# Recognizing the helical surface of a DUF4398 domain

A helical surface that mixes greasy and charged side chains poses a double problem: a binder must cover the hydrocarbon without stranding the polar groups beside it. The target here, a DUF4398 domain-containing protein from a Poribacteria bacterium, sets leucine, isoleucine and tyrosine among arginines, glutamates and small hydroxyl-bearing residues.

Target sequence: MVKLTVCLFIFAMFTGCGGQLQQLAVETMENAQIALTSANAMGAETVAVTSLRTAEEMLISAGDAMNAGDAEQAYRLALRAYLHARIATETAIAVREEARVGDAQEQLAVSEQRVAEALQRLETIKAELEALEKM

Starting 70-residue minibinder: MTEKEKLMVELLEEYAKKEGFDSKQIKFAYDLLIDYIEAAKEEGLENYTEESIKRAVKIIVEEVKKKDKV

The two are predicted to dock like this:
Amino acid sequence: MVKLTVCLFIFAMFTGCGGQLQQLAVETMENAQIALTSANAMGAETVAVTSLRTAEEMLISAGDAMNAGDAEQAYRLALRAYLHARIATETAIAVREEARVGDAQEQLAVSEQRVAEALQRLETIKAELEALEKM
Amino acid sequence: MTEKEKLMVELLEEYAKKEGFDSKQIKFAYDLLIDYIEAAKEEGLENYTEESIKRAVKIIVEEVKKKDKV
Repeated sequence: MVKLTVCLFIFAMFTGCGGQLQQLAVETMENAQIALTSANAMGAETVAVTSLRTAEEMLISAGDAMNAGDAEQAYRLALRAYLHARIATETAIAVREEARVGDAQEQLAVSEQRVAEALQRLETIKAELEALEKM
Repeated sequence: MTEKEKLMVELLEEYAKKEGFDSKQIKFAYDLLIDYIEAAKEEGLENYTEESIKRAVKIIVEEVKKKDKV
């Protein structure tokens, strides 16, 4: 099985004079892979499954286009993969921030209820004390 | 067209004008933006902030510039 690294070195050697678009495609494919790794680290596989799968599929297709010598198509697919991975990351971040706000709101509501219950108990004790003083 | 889609288009046009994009560059930038908008709609546009939209449009413009340097 030919390793990706070996294929990239051989391909670059044969196209060195006209290889700026190919270099751009390789750089974009690498950036797309980094963005996919970041999206997974942010938990996007649970909240942005479609964007993650699309990015992975487009990155595979970019590799296929590169192997076929179509550097322009490889670049366009890699850029789309990168953008989809960025979408997945931003979605995961937004979900995390909303969950943190929701948790804080629940904690506040619980605390407010506990204060209200304590005040009701205090009123009960005051009423009982007043009843005893009449005796 | 939603308010966030309008922002994406307006920013792309603003940045492309500042960079002096020719008609081929503008067409390429719109092609990428349309793909991004369709993906964003699949995920739910409410999940995107104004800042994430600005970043995405800047990335599109930067990538179009990189291709033109060849």

All structures here are modeled, and every effect on binding is a prediction, not a measurement. Each trial alters the template, meaning the best design so far. Substituted residues always belong to the binder, and the partners they contact belong to the target.

## Trial 1: Y36M and E43L

Both positions lie in the binder's second helix. Y36 rests on target I87, while E43 touches A48 and I87 and hydrogen-bonds to S51. Together, the substitutions weaken predicted binding. The model finds no reliable placement for the variant. Leucine cannot form glutamate's side-chain hydrogen bonds, a plausible cost, though the lost aromatic ring may also matter.

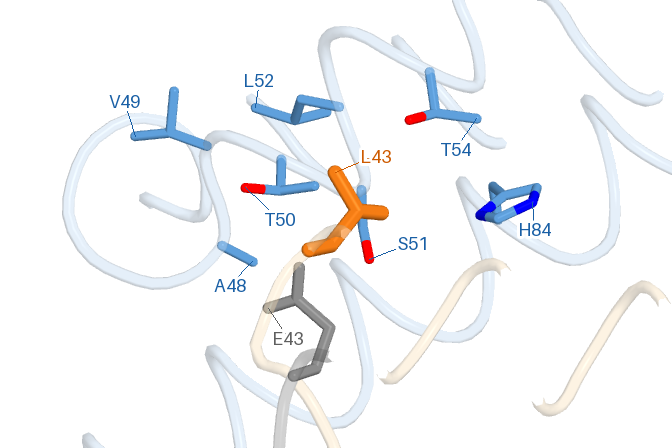
E43L overlaid near target A48, T50 and S51, with the old side chain gray, the new one orange and target residues blue. These views use one predicted model apiece and draw its polar contacts as dashes; some don't hold up in repeat predictions, and the text doesn't count them.

## Trial 2: S52A and K67R

In the third helix, S52 touches target E90, and K67 lies against Y75 and forms a salt bridge with E72. The binder with both substitutions is predicted to roughly match the template, which is retained. The pose shifts: A52 has no steady partner and R67 keeps only Y75, while binder E43 gains hydrogen bonds to the backbone of target V49 and T50. Gains and losses may cancel.

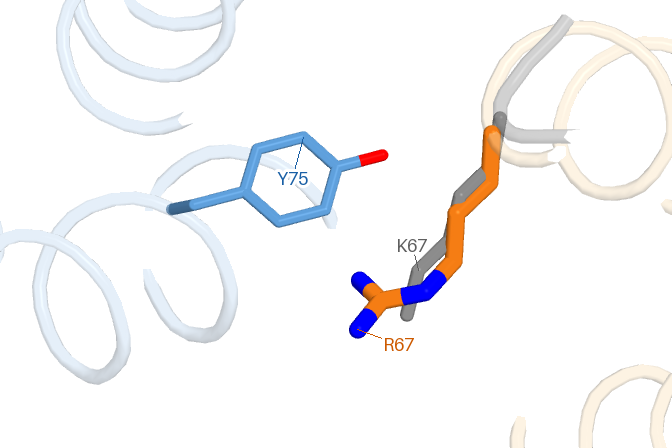
K67R beside target Y75, with the old binder overlaid on the new pose.

## Trial 3: D35N and I60L

D35, in the second helix, pairs with target R80, and I60, in the third, packs against L83. This variant is a weaker predicted binder than the template. Its docking is uncertain. Asparagine gives up the charge needed for the salt bridge, but leucine's different branching could also contribute.

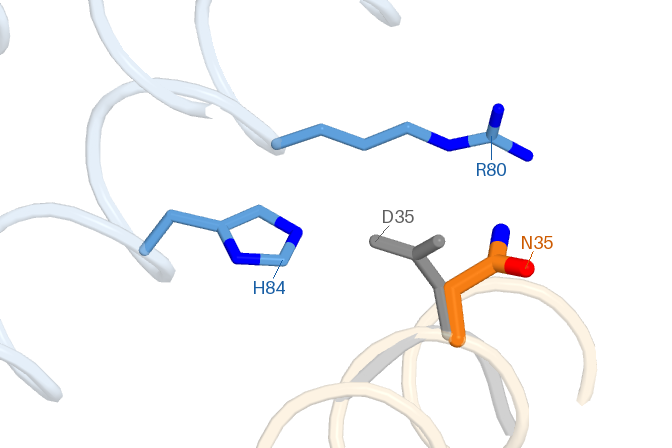
D35N overlaid near target R80 and H84.

## Trial 4: E43R and Y48I

E43 hydrogen-bonds to target S51, and Y48, in the following loop, leans on I87. The pair lowers computed affinity. No dependable pose emerges. Arginine replaces a hydrogen-bond acceptor with a longer donor, which probably suits the backbone around target S51 poorly.

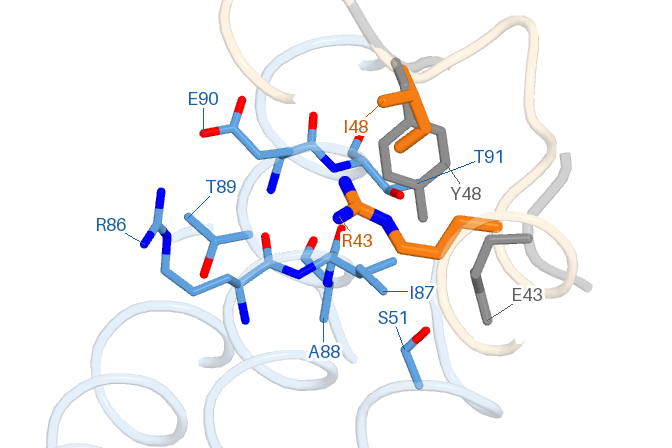
E43R and Y48I overlaid near target S51, I87 and E90.

## Trial 5: F28Y and K69H

F28, in the second helix, packs against target Y75 and R76, while K69, in the tail, grazes Q20. The binder with these substitutions is expected to underperform the template. It cannot be placed with confidence, so contacts offer no explanation.

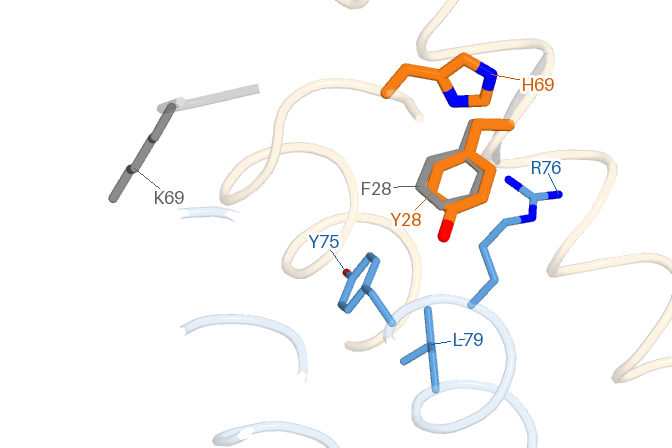
F28Y and K69H in an overlay showing target Y75, R76 and L79.

## Trial 6: F28K and E63A

F28 and third-helix E63 both meet target Y75, the former by packing and the latter by hydrogen bonding; E63 also touches L79. The variant is a weaker binder in the model. Its position is unresolved, perhaps because two supports around the same tyrosine change at once.

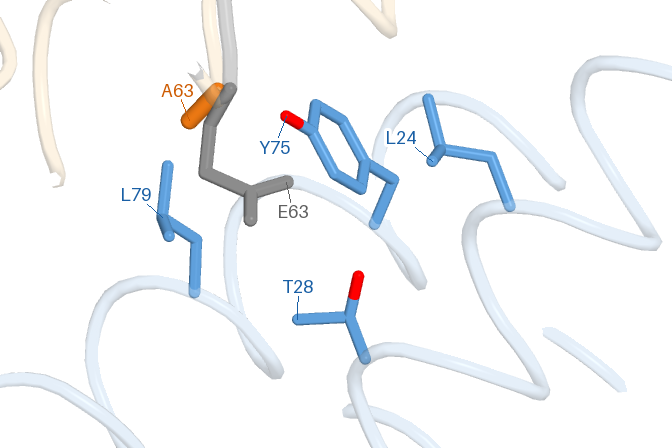
E63A overlaid near target Y75 and L79.

## Trial 7: E43Q and I60V

E43 bonds to target S51, and I60 covers L83. These conservative substitutions reduce predicted binding. The model settles on no convincing complex. Glutamine keeps glutamate's length without its charge, and valine has less reach than isoleucine; either change could be responsible.

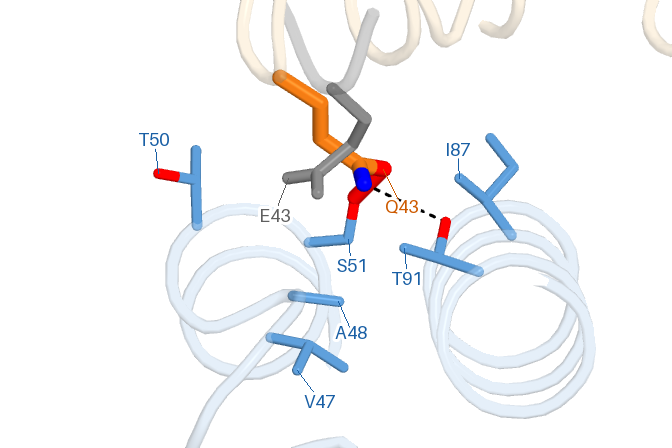
E43Q with target A48, T50, S51 and I87.

## Trial 8: Y48E and I59S

Y48 touches target I87, and I59, in the third helix, lies on Y82. The binder with both substitutions is predicted to fall behind the template. Its pose is unreliable. Replacing two large, mostly nonpolar side chains with polar ones probably leaves the target's hydrophobic surface less well covered.

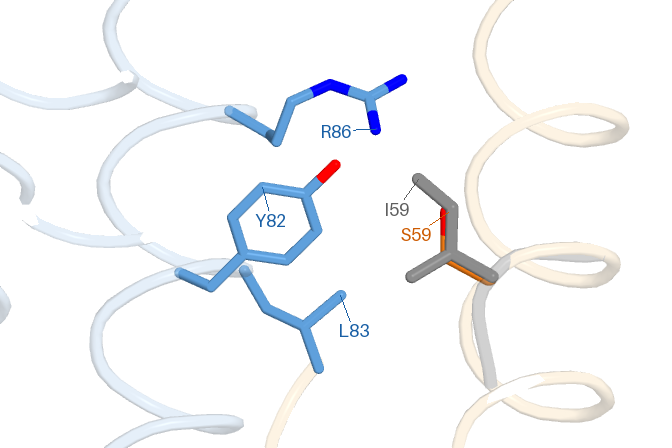
I59S overlaid near target Y82, L83 and R86.

## Trial 9: E43D and Y48R

E43 hydrogen-bonds to the side chain and backbone of target S51, while Y48 packs against I87. This variant is a far stronger predicted binder and becomes the template.

The binder shifts position. D43 now hydrogen-bonds to the backbone of target V49, T50 and S51 and to the T50 and S51 hydroxyls. R48 bonds to the backbone of V47 and lies against T91. Elsewhere, binder L32 moves from L79 to L83, and binder A39 and E42 meet T50.

Target residues 49 to 51 begin a helix, where backbone NH groups lack their usual partners. A short carboxylate is well suited to capping such an end, and arginine can donate to a nearby carbonyl. Both probably help, but their shares cannot be separated.

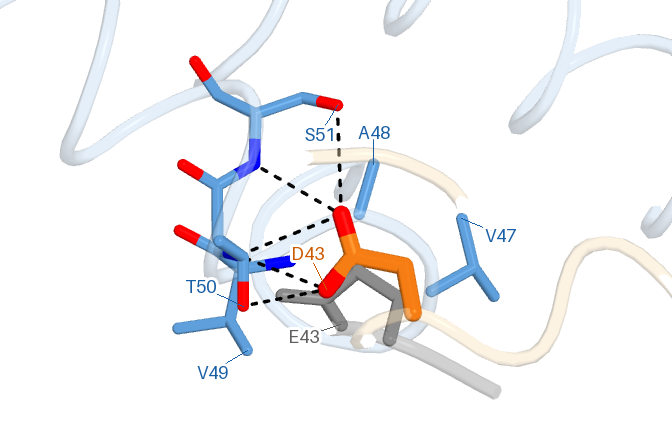
E43D beside target V49, T50 and S51, with the old binder overlaid on the new pose.

## Trial 10: T49A and A56L

T49, in the binder's loop, hydrogen-bonds to target E98, and A56, in the third helix, sits against I87. The substitutions sharply weaken predicted binding. A49 holds E98 through a backbone hydrogen bond, and L56 reaches both I87 and E90. Binder R48 gains a salt bridge with E98 but leaves V47 and T91. Leucine's bulk or the missing hydroxyl may disturb the loop, and new salt bridges apparently do not compensate.

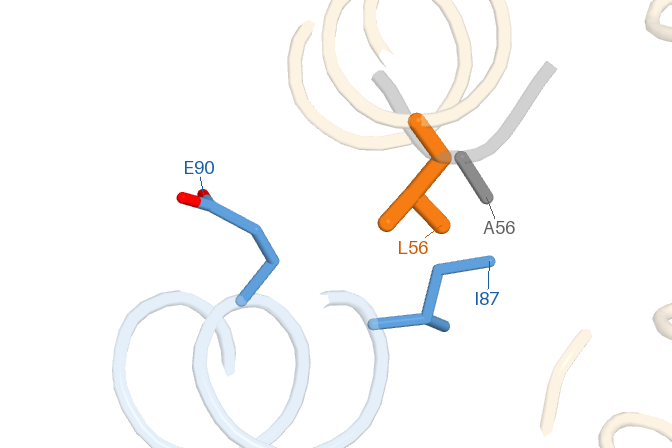
A56L with target I87 and E90.

## Trial 11: E63F and K67F

In the current pose, E63 packs against target Y82 and L83 and pairs with R86, while K67 lies on Y75 and L79. The binder with two new phenylalanines is computed to underperform the template by a wide margin. F63 covers L79, Y82 and L83 but cannot form the salt bridge, and F67 keeps only L79. Binder Y36 also loses H84, and A56 loses I87. The lost charge pair and the rings' bulk are both plausible causes.

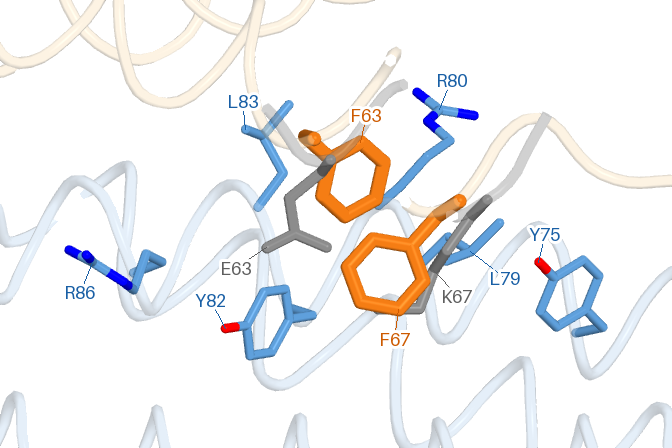
E63F and K67F with target Y75, L79, Y82, L83 and R86.

## Trial 12: F28H and K67H

F28 and K67 both touch target L79, and K67 also rests on Y75. This variant is a stronger binder in the model and becomes the template. H28 only brushes L79, whereas H67 keeps both packing partners and adds a hydrogen bond to Y75. A ring able to pack and hydrogen-bond seems apt beside tyrosine, although the effect of H67 is not isolated from that of H28.

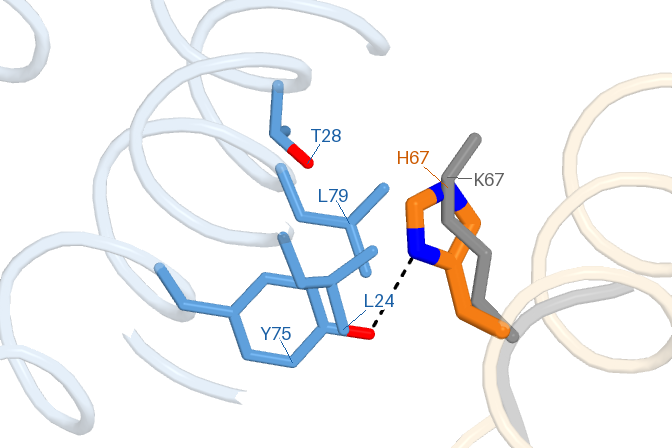
K67H with target T28, Y75 and L79.

## Trial 13: A39V and H67Q

A39, in the second helix, touches target T50, and H67 engages Y75 and L79. The substitutions leave predicted binding about as it is, and the template stays. V39 extends its packing to S51, T54 and H84. Q67 still touches Y75 but loses the hydrogen bond and L79, and binder R48 releases V47. Added packing may offset these losses.

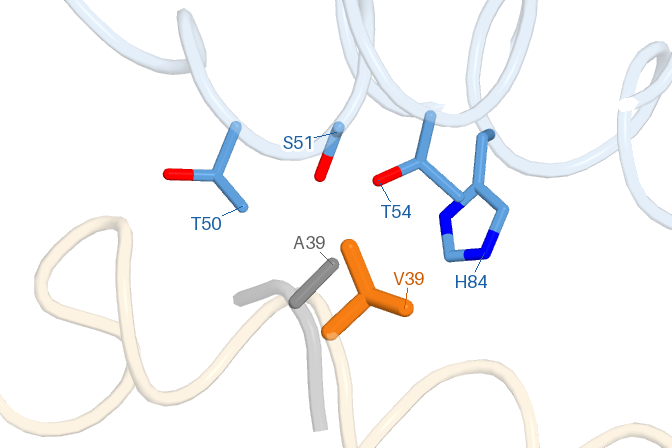
A39V with target T50, S51, T54 and H84.

## Trial 14: A39G and D43E

A39 rests on target T50, beside the hydrogen-bond network that D43 forms with V49, T50 and S51. The binder with both substitutions is expected to fall far short of the template. It adopts a different pose, in which neither new residue has a steady partner. Glutamate's extra methylene probably spoils the cap geometry, and glycine both removes packing and tends to loosen a helix.

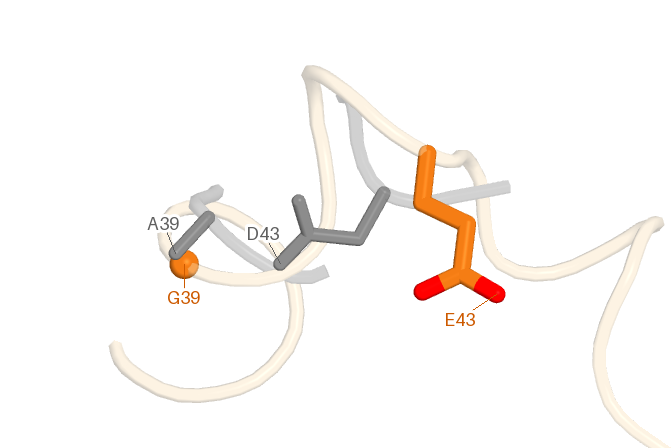
D43E and A39G, with the old binder overlaid on the new pose and no target residue close enough to draw.

## Trial 15: R48W and I59T

R48 bonds to the backbone of target V47 and touches T91, while I59 packs against R86, I87 and E90. This variant is a much weaker predicted binder. The pose shifts, with W48 lying on I87 and E90 and T59 hydrogen-bonding to R86. Binder D43 loses its bonds to the V49 backbone and T50 hydroxyl, suggesting that changes nearby can pull the cap out of register.

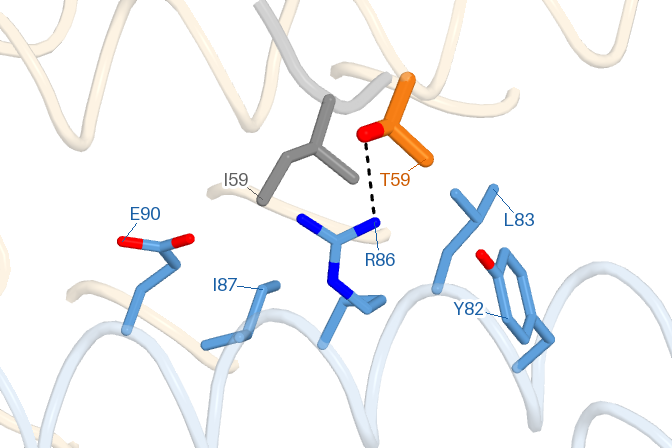
I59T with target R86, I87 and E90.

## Trial 16: E62Q and E63I

These third-helix glutamates both form salt bridges with target R86, and E63 also packs against Y82 and L83. Replacing them weakens computed binding. Q62 scarcely reaches R86, while I63 covers L79, Y82 and L83. As with phenylalanine at 63, broader hydrophobic contact seems not to repay the lost charge pairing.

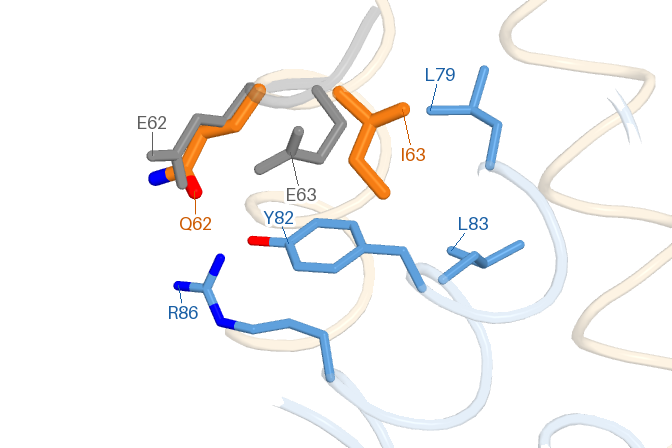
E63I and E62Q with target L79, Y82, L83 and R86.

## Trial 17: D35L and Y36Q

D35 pairs with target R80 and hydrogen-bonds to H84, and Y36 packs against H84 and I87. The binder with these substitutions is predicted to do far worse than the template. No trustworthy pose remains. The likely cause is a double mismatch, with hydrocarbon facing arginine and a polar amide facing isoleucine.

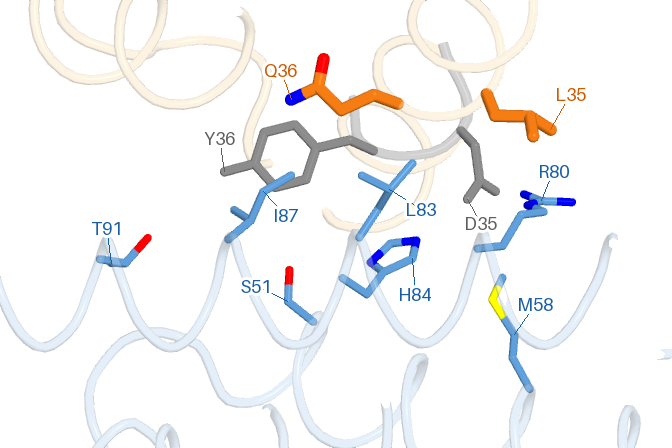
D35L and Y36Q with target R80, H84 and I87.

## Trial 18: L32E and R55L

L32, in the second helix, packs against target L83, while R55, in the third, only skims E90 and A94. The variant is a far weaker binder in the model. It has no well-defined placement. Burying a carboxylate against leucine would be costly, so L32E is the more obvious suspect, though R55L is not tested alone.

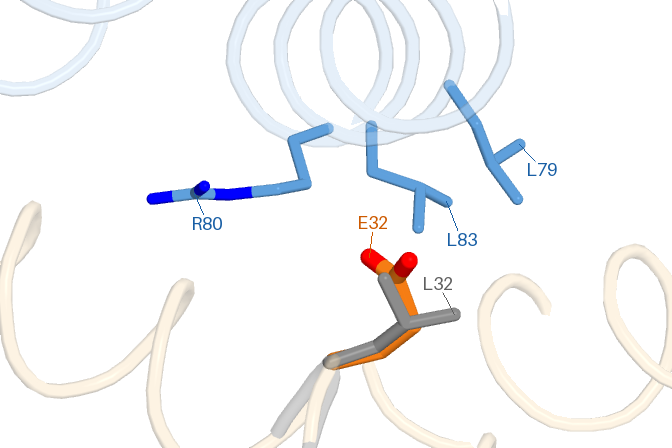
L32E overlaid near target L79, R80 and L83.

## What the target asks of a binder

The best design comes from trial 12 and carries F28H, E43D, Y48R and K67H. Its interface is modeled with confidence, and its predicted binding far exceeds that of the starting design.

Final sequence: MTEKEKLMVELLEEYAKKEGFDSKQIKHAYDLLIDYIEAAKEDGLENRTEESIKRAVKIIVEEVKKHDKV

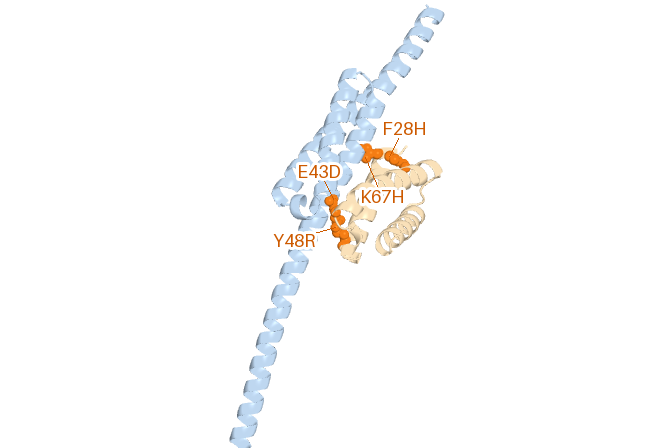
The final complex, with the target pale blue, the binder pale orange and the side chains that differ from the start shown as orange spheres.

Because substitutions came in pairs, preferences at single positions remain inferences. The predictions favor a short carboxylate at binder position 43, capping the target helix at V49 to S51. Beside it, they favor arginine at 48 to reach the V47 backbone and threonine at 49 to meet E98.

Along the target's L83 and I87, the models favor nonpolar cover from binder L32, Y36, I59 and I60, with a small alanine at 56. Acidic residues flank that cover: binder D35 faces target R80 and H84, and binder E62 and E63 face R86. Histidine at binder position 67 suits target Y75, and position 39 appears to accept alanine or valine against T50.

The predictions argue against lengthening or neutralizing the capping aspartate, placing polar groups on the hydrophobic patch, and trading the flanking carboxylates for extra hydrophobic contact.